Designing a nanobody against a PRC-barrel domain protein

The target is a PRC-barrel domain-containing protein from a Chloroflexota bacterium.

Target sequence: MRPESAHLNEKIMVNGRIHLPSHQPASVEVQRGMKIVVTDGKEVGFVGGVVVNSHSDEVTCILLCHLPVTAVYRLIPIHLIARVEAETIYLNMQFDDLETLAAHSPI

Starting nanobody, numbered sequentially along the chain: QVKLEESGGGLVQAGRSLRLSCAASEHFSGLFFIGWFRQAPGKERESVAVIVIRNGTISYADSVKGRFTISRDNAKKTLYLQMNSLKPEDTAVYYCAAQLQDDVEELSWGQGTQVTVSS

In silico complex, binder last:
């Protein structure tokens, strides 16, 4: 897969809707600044934005701005989101697994 | 883009204090975050202290907790970093950085101010 083709087919937005099949409602809004917690309830950061596939308009990842705040986002694929309640996103990940996520640096 | 201008850097002895200032061209209400980063010679730039504007969350690097305090004056559009109990490892160029609420792709950076802590 060519990196340039991937960039042309994806864009980063401040907000977006995600589809969580087992969630009620299944379509949920994700907004920049929402809290992100891992399986034991530890707050690990907040939403920095969402990655949208330009062809499907589907959100594929959310961007983690982790604590302590850095200039680097981590990409959380949608399938790792367990649920969204109010202003909090709950992940299907443990804290120690966050370092395995891909990184994205803003320009 | 936000224009950011740092001031207050200098040479200080270990154990002493220094206060940095950062003047911003935008009201803080339009920012997602604003904060202080630093880069020591031969090292990558690292976060020091950041305010997330939406919810007021303040984040500190572990190495500065209890010694550094971030604060702001909204009316003056000025960010501060009070640095107490300085150590030689705090020697770095300190940068003010901000991101607009609607800009996920770019950060605005100041020119930096040198802080040198002698033992």
């Amino acid at each position: 897969m060519r990196p340039e083709s991937a960039h042309l087919n994806e864009k980063i937005m401040v907000n977006g809707r995600i589809h969580l099949p087992s969630h009620q409602p299944a379509s949920v809004e994700v907004q920049r600044g929402m809290k992100i917690v891992v399986t034991d309830g530890k707050e690990v950061g907040f939403v920095g934005g969402v990655v949208v596939n330009s062809h499907s308009d589907e959100v594929t990842c959310i961007l983690l701005c982790h604590l302590p705040v850095t200039a680097v986002y981590r990409l959380i694929p949608i399938h790792l989101i367990a649920r969204v309640e109010a202003e909090t996103i709950y992940l299907n990940m443990q804290f120690d697994d966050l370092e395995t996520l891909a990184a994205h640096s803003p320009i | 883009q936000v224009k950011l201008e740092e001031s207050g850097g200098g040479l200080v002895q270990a154990g002493r204090s220094l206060r940095l200032s950062c003047a911003a061209s935008e009201h803080f209400s339009g920012l997602f975050f604003i904060g202080w980063f630093r880069q020591a010679p031969g090292k990558e730039r690292e976060s020091v202290a950041v305010i997330v504007i939406r919810n007021g969350t303040i984040s500190y690097a572990d190495s500065v907790k209890g010694r550094f305090t971030i604060s702001r004056d909204n009316a003056k559009k000025t960010l501060y970093l009070q640095m107490n109990s300085l150590k030689p490892e705090d020697t770095a160029v300190y940068y003010c950085a901000a991101q607009l609420q609607d800009d996920v792709e770019e950060l605005s950076w100041g020119q930096g101010t040198q802080v040198t802590v002698s033992s």

Nothing here is measured at the bench: all structures and effects on binding are computed predictions.

1. With R54M/S59W/Q99H/L100I, predicted binding weakens. In the starting binder, R54 in CDR2 forms a salt bridge with target E87, and S59 hydrogen-bonds to the backbone of target V69. In CDR3, Q99 hydrogen-bonds to target R32 and Y73, and the L100 backbone to target R32. The variant cannot be placed reliably. Losing polar contacts may be the cause, but no single change can be blamed. The starting design remains the current lead.

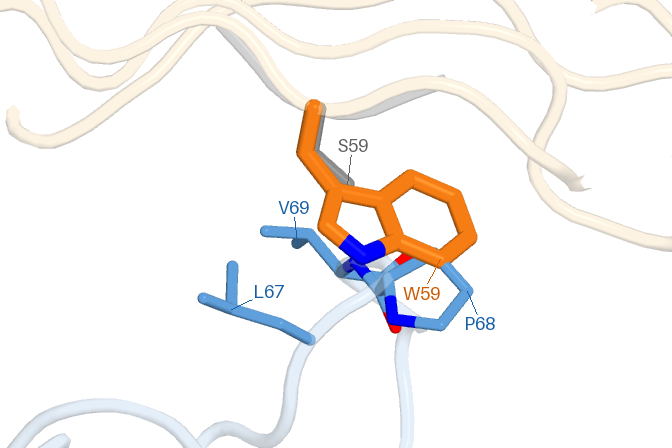
S59W near target L67, P68 and V69, with the variant laid onto the earlier pose (old side chain gray, new one orange, target residues blue). Throughout, dashed lines are the polar contacts of just the one model drawn; the discussion ignores those that don't recur across predictions.

2. As for D102E, this binder is predicted to hold the target about as well as the current lead. Either acid at this CDR3 position only grazes target V14 and R32. Binder D103 gains a backbone hydrogen bond to target R32 while nearby packing is lost, perhaps an even trade. The change is not kept.

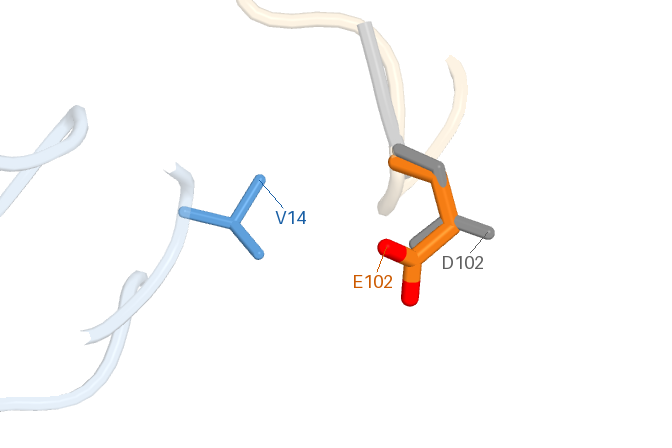
D102E beside target V14.

3. When F32W/R54E/D102P/V104I is introduced, the modelled complex is weaker. In the current lead, F32 in CDR1 rests against target R32, G33 and F46, and V104 in CDR3 against target I12, V14 and R32. The variant has no dependable binding geometry and is dropped. An acid at binder position 54 could repel target E87, though the other changes may also matter.

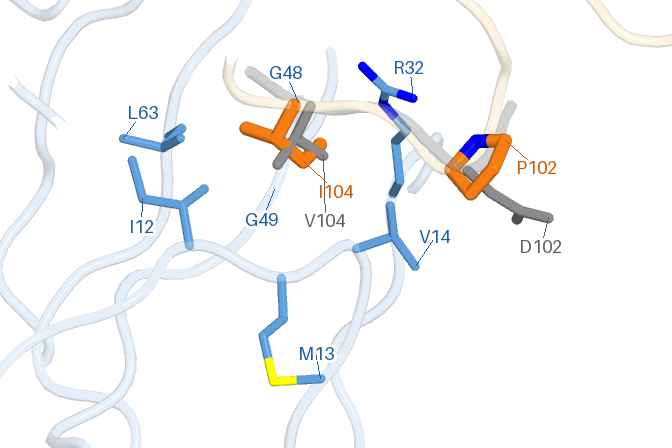
V104I and D102P near target I12, M13, V14 and R32.

4. The V50F variant's computed affinity seems about the same as the current lead's. Valine and phenylalanine at this CDR2 position both lie against target V69, so the larger ring finds no new partner. Hydrogen bonds appear elsewhere and binder E105 loses its packing with target I12, for no net benefit. Valine stays.

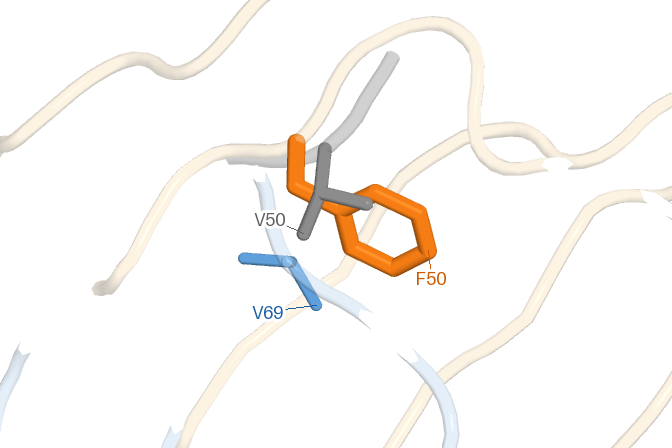
V50F beside target V69.

5. Modelling D102Y suggests essentially unchanged binding. The tyrosine leans on target V14, which the aspartate hardly reaches, and binder T57 gains contact with target F46. Added contact, then, need not improve a design. The change is set aside.

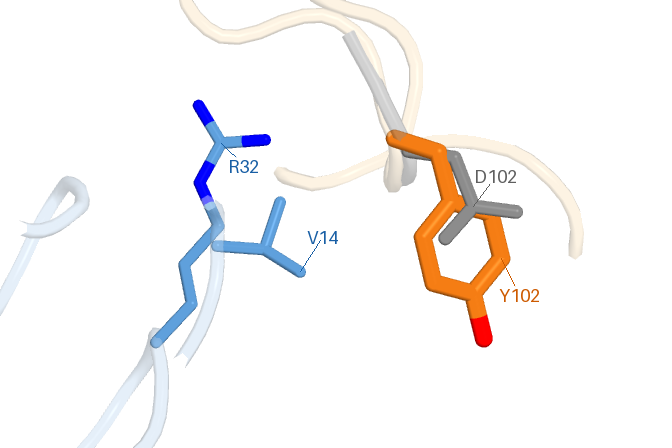
D102Y near target V14 and R32.

6. With F32L/R54L/N55K/D103N, binding is expected to weaken. Binder N55 and D103 start out merely brushing target G33 and R32, respectively, whereas binder F32 and R54 are well engaged. No trustworthy pose emerges for the variant. Leucine cannot form the salt bridge to target E87, a plausible cost that this round does not isolate. The current lead stands.

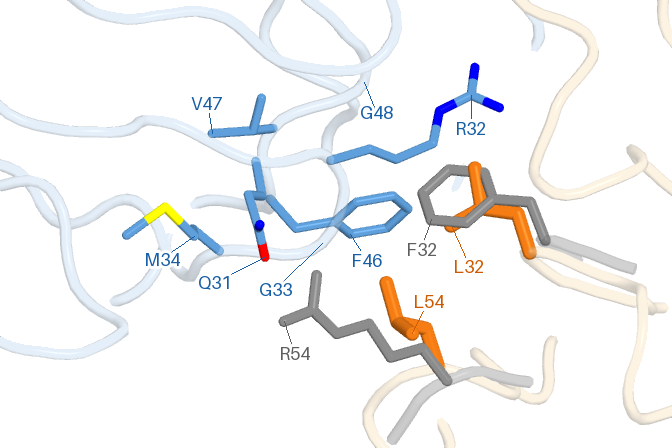
F32L and R54L near target Q31, R32, G33 and F46.

7. In the case of L100F, the binder is predicted to bind much like the current lead. This CDR3 position hydrogen-bonds to target R32 through its backbone before and after, which may explain its tolerance of a different side chain. Some packing on target I12, T70 and A71 disappears with little apparent cost. The change is not carried forward.

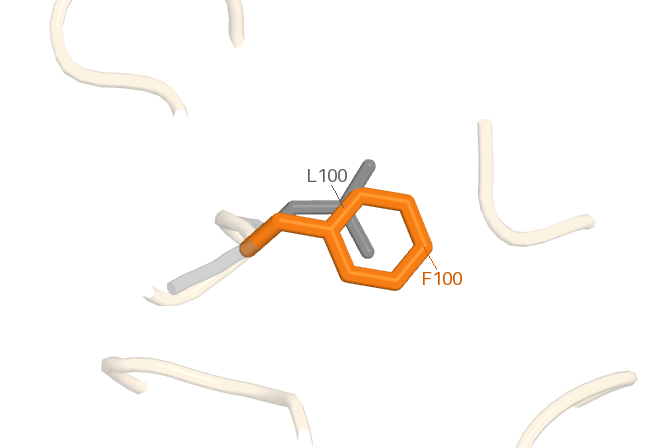
L100F, with no target residue close enough to be drawn.

8. When L100R/V104L/E106P/L107I is introduced into CDR3, the predicted complex is tighter. Binder R100 keeps the backbone bond to target R32. Binder L104 leaves target R32 but spreads over target I12, M13, V14 and I107, a nonpolar patch that suits leucine. Binder P106 settles against target I107, which the glutamate only skimmed, while binder position 107 gives up its contact with target A71. In CDR2, R54 gains a hydrogen bond to target Q31, and N55 one to the backbone of target G33. The bonds from binder S59 to target V69 and from binder Q99 to target R32 are lost. Better hydrophobic packing may explain the gain, but the credit belongs to the whole set, and this variant becomes the current lead.

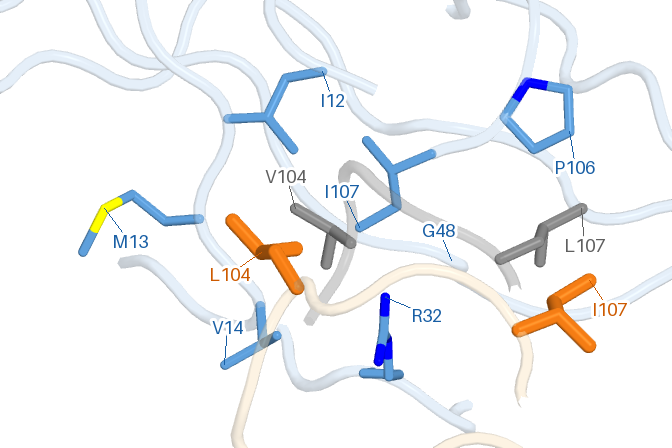
V104L and L107I near target I12, M13, V14, P106 and I107.

9. The F32M variant's predicted affinity appears higher than the current lead's. In that lead, the CDR1 phenylalanine contacts target R32, G33, G48 and C65, whereas methionine contacts target R32 and F46. CDR2 adjusts too: V52 reaches target L67, and T57 trades target F46 for a hydrogen bond to target E43. Binder L104 loses target M13. A flexible nonpolar chain may fit here more easily than a rigid ring, letting the neighbouring loop settle. F32M joins the current lead.

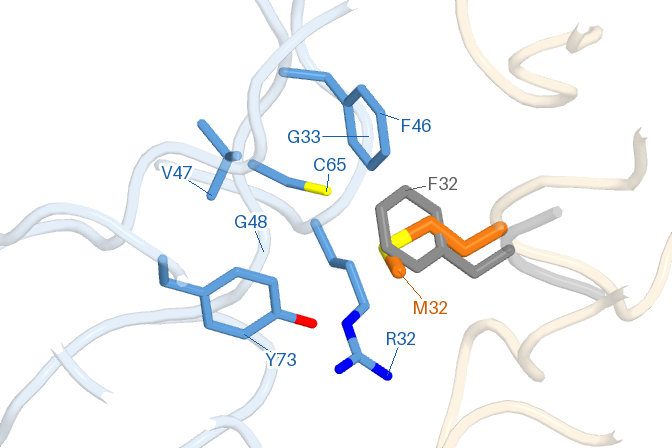
F32M among target R32, G33, F46, G48 and C65.

10. Modelling R54H suggests far poorer binding. The arginine bridges to target E87, hydrogen-bonds to target Q31 and lies against target Q31 and G33. With histidine, no convincing pose is found. Being shorter and mostly uncharged, it probably cannot sustain that network. This round isolates position 54 and agrees with the earlier setbacks that included methionine, glutamate or leucine there. Arginine stays.

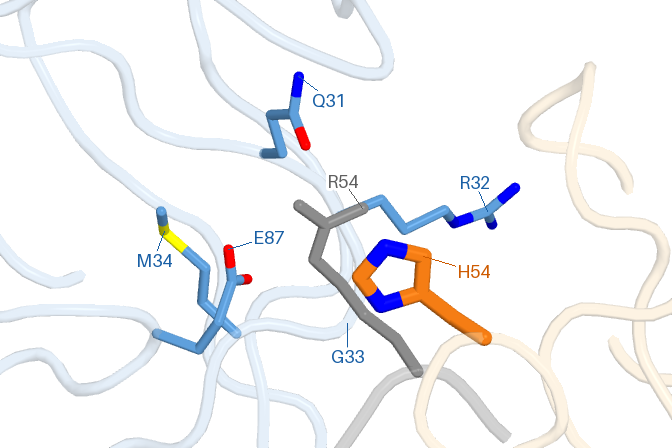
R54H near target Q31, G33 and E87.

11. With T57R, predicted binding weakens sharply. The CDR2 threonine hydrogen-bonds to target E43, and arginine replaces that bond with a salt bridge. However, binder V52 loses target L67 and binder N55 loses target G33 and K35, even as CDR3 gains hydrogen bonds to target R32. The long side chain may unseat the rest of CDR2, costing more than the charge pair returns. Threonine is retained.

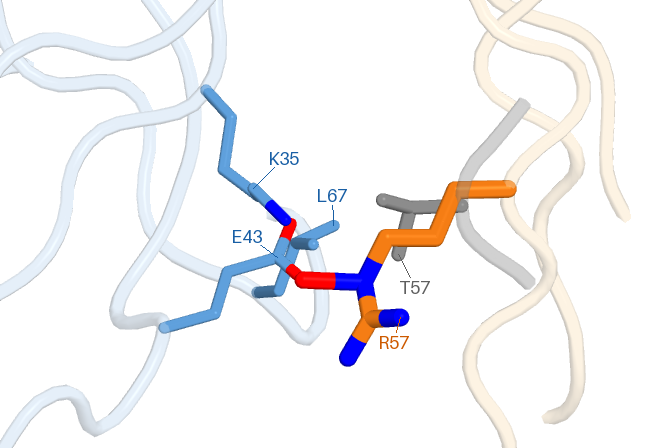
T57R near target K35, E43 and L67.

12. Turning to V52W, this binder is expected to hold the target far more loosely. The CDR2 valine nestles against target F46 and L67, and the tryptophan variant has no reliable placement. A large ring is probably too much for that space, however nonpolar the surroundings. The change is discarded.

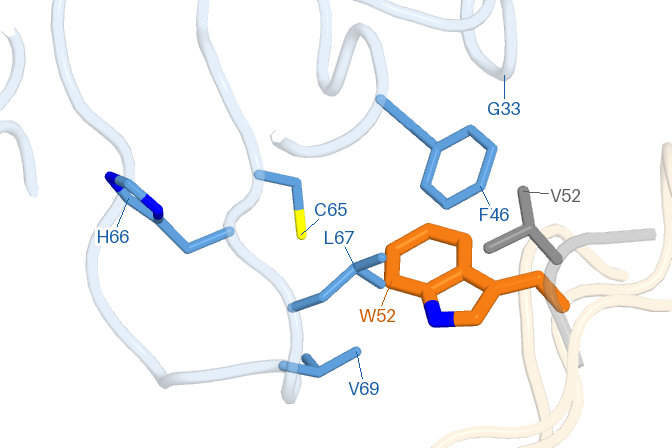
V52W near target G33, F46, L67 and V69.

13. When G30S is introduced, the computed complex is tighter. Neither glycine nor serine at this CDR1 position touches the target consistently, so the contacts do not explain the gain. Serine might restrain the loop, but that is conjecture. G30S enters the current lead.

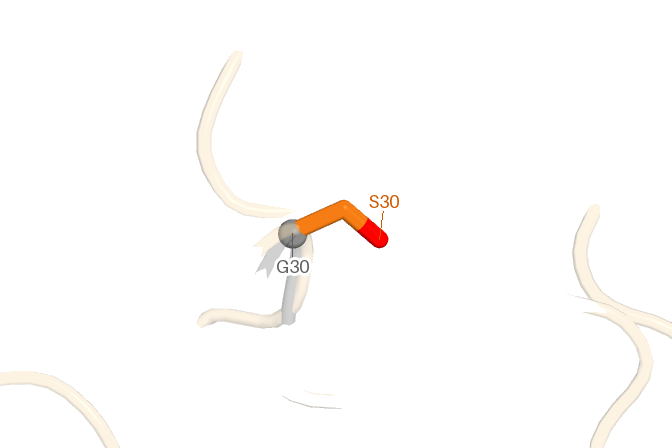
G30S, with no target residue near enough to be shown.

14. The Q101D variant's modelled affinity seems far lower than the current lead's. The CDR3 glutamine lies along target R32 and hydrogen-bonds to its backbone, while aspartate scarcely reaches it. Binder T57 also loses target L67, and a regained bond from binder Q99 to target R32 does not compensate. An acid beside arginine looks attractive, but glutamine's length and hydrogen-donating amide probably matter more. Glutamine stays.

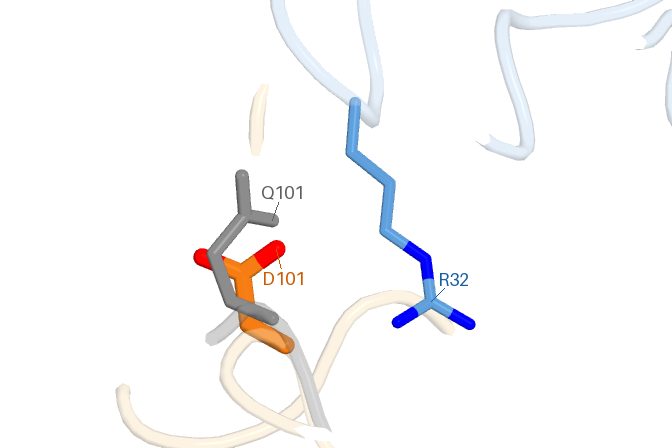
Q101D beside target R32.

15. The prediction for F33N points to much poorer binding. Both residues at this CDR1 position contact target F46, so a change of partners cannot explain the drop. A small polar amide is presumably a poor substitute for a broad aromatic face against that ring. The current lead is unchanged.

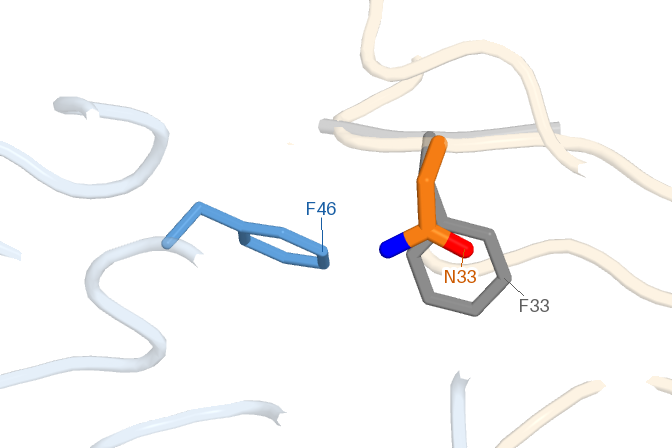
F33N beside target F46.

16. With V52Q, predicted binding falls steeply. Where valine sits against target F46 and L67, glutamine yields no credible pose. It is longer and polar, and taken with the tryptophan result this suggests that the site prefers a compact nonpolar side chain. Valine is kept.

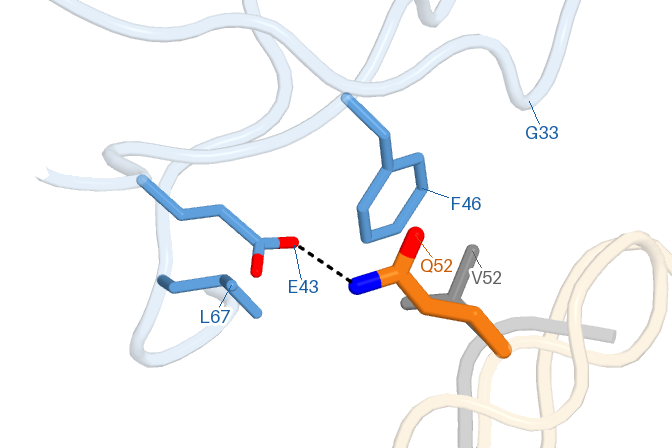
V52Q near target G33, E43, F46 and L67.

The best design overall carries G30S/F32M/L100R/V104L/E106P/L107I. It is predicted to bind far better than the starting nanobody, with moderate confidence in the modelled interface.

Final sequence: QVKLEESGGGLVQAGRSLRLSCAASEHFSSLMFIGWFRQAPGKERESVAVIVIRNGTISYADSVKGRFTISRDNAKKTLYLQMNSLKPEDTAVYYCAAQRQDDLEPISWGQGTQVTVSS

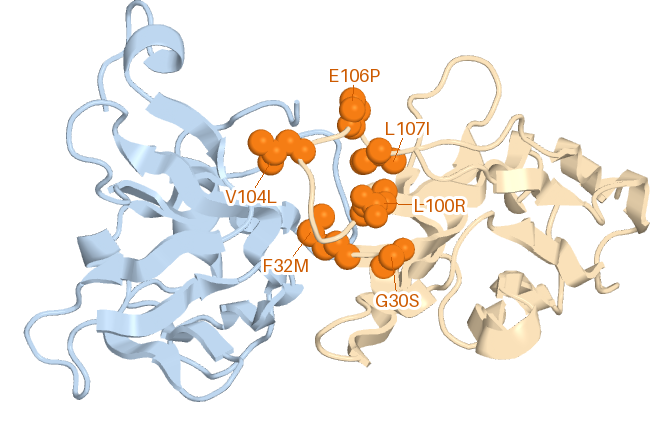
The whole final complex, with the target pale blue, the binder pale orange and the side chains that differ from the start as orange spheres.

The predictions favor a binder that covers target F46 and L67 with well-sized nonpolar side chains: flexible methionine at 32, aromatic phenylalanine at 33 and compact valine at 52. Binder F37, S47 and V50 meet target V69. Binder L104, favored as part of a set with R100, P106 and I107, covers target I12, V14 and I107.

On the polar side, they favor arginine at binder position 54 to reach target Q31 and E87, a small hydrogen-bonding threonine at 57 facing target E43, and glutamine at 101 for the backbone of target R32. That target arginine is also held by the binder's backbone at 100 and 103. Away from direct contact, serine is preferred to glycine at binder position 30.

In the binder, the predictions argue against replacing R54, putting bulk at 52, putting polar amides at 33 or 52, and chasing charge pairs with arginine at 57 or aspartate at 101. The larger side chains tried singly at 50, 100 and 102 are tolerated but bring no predicted gain.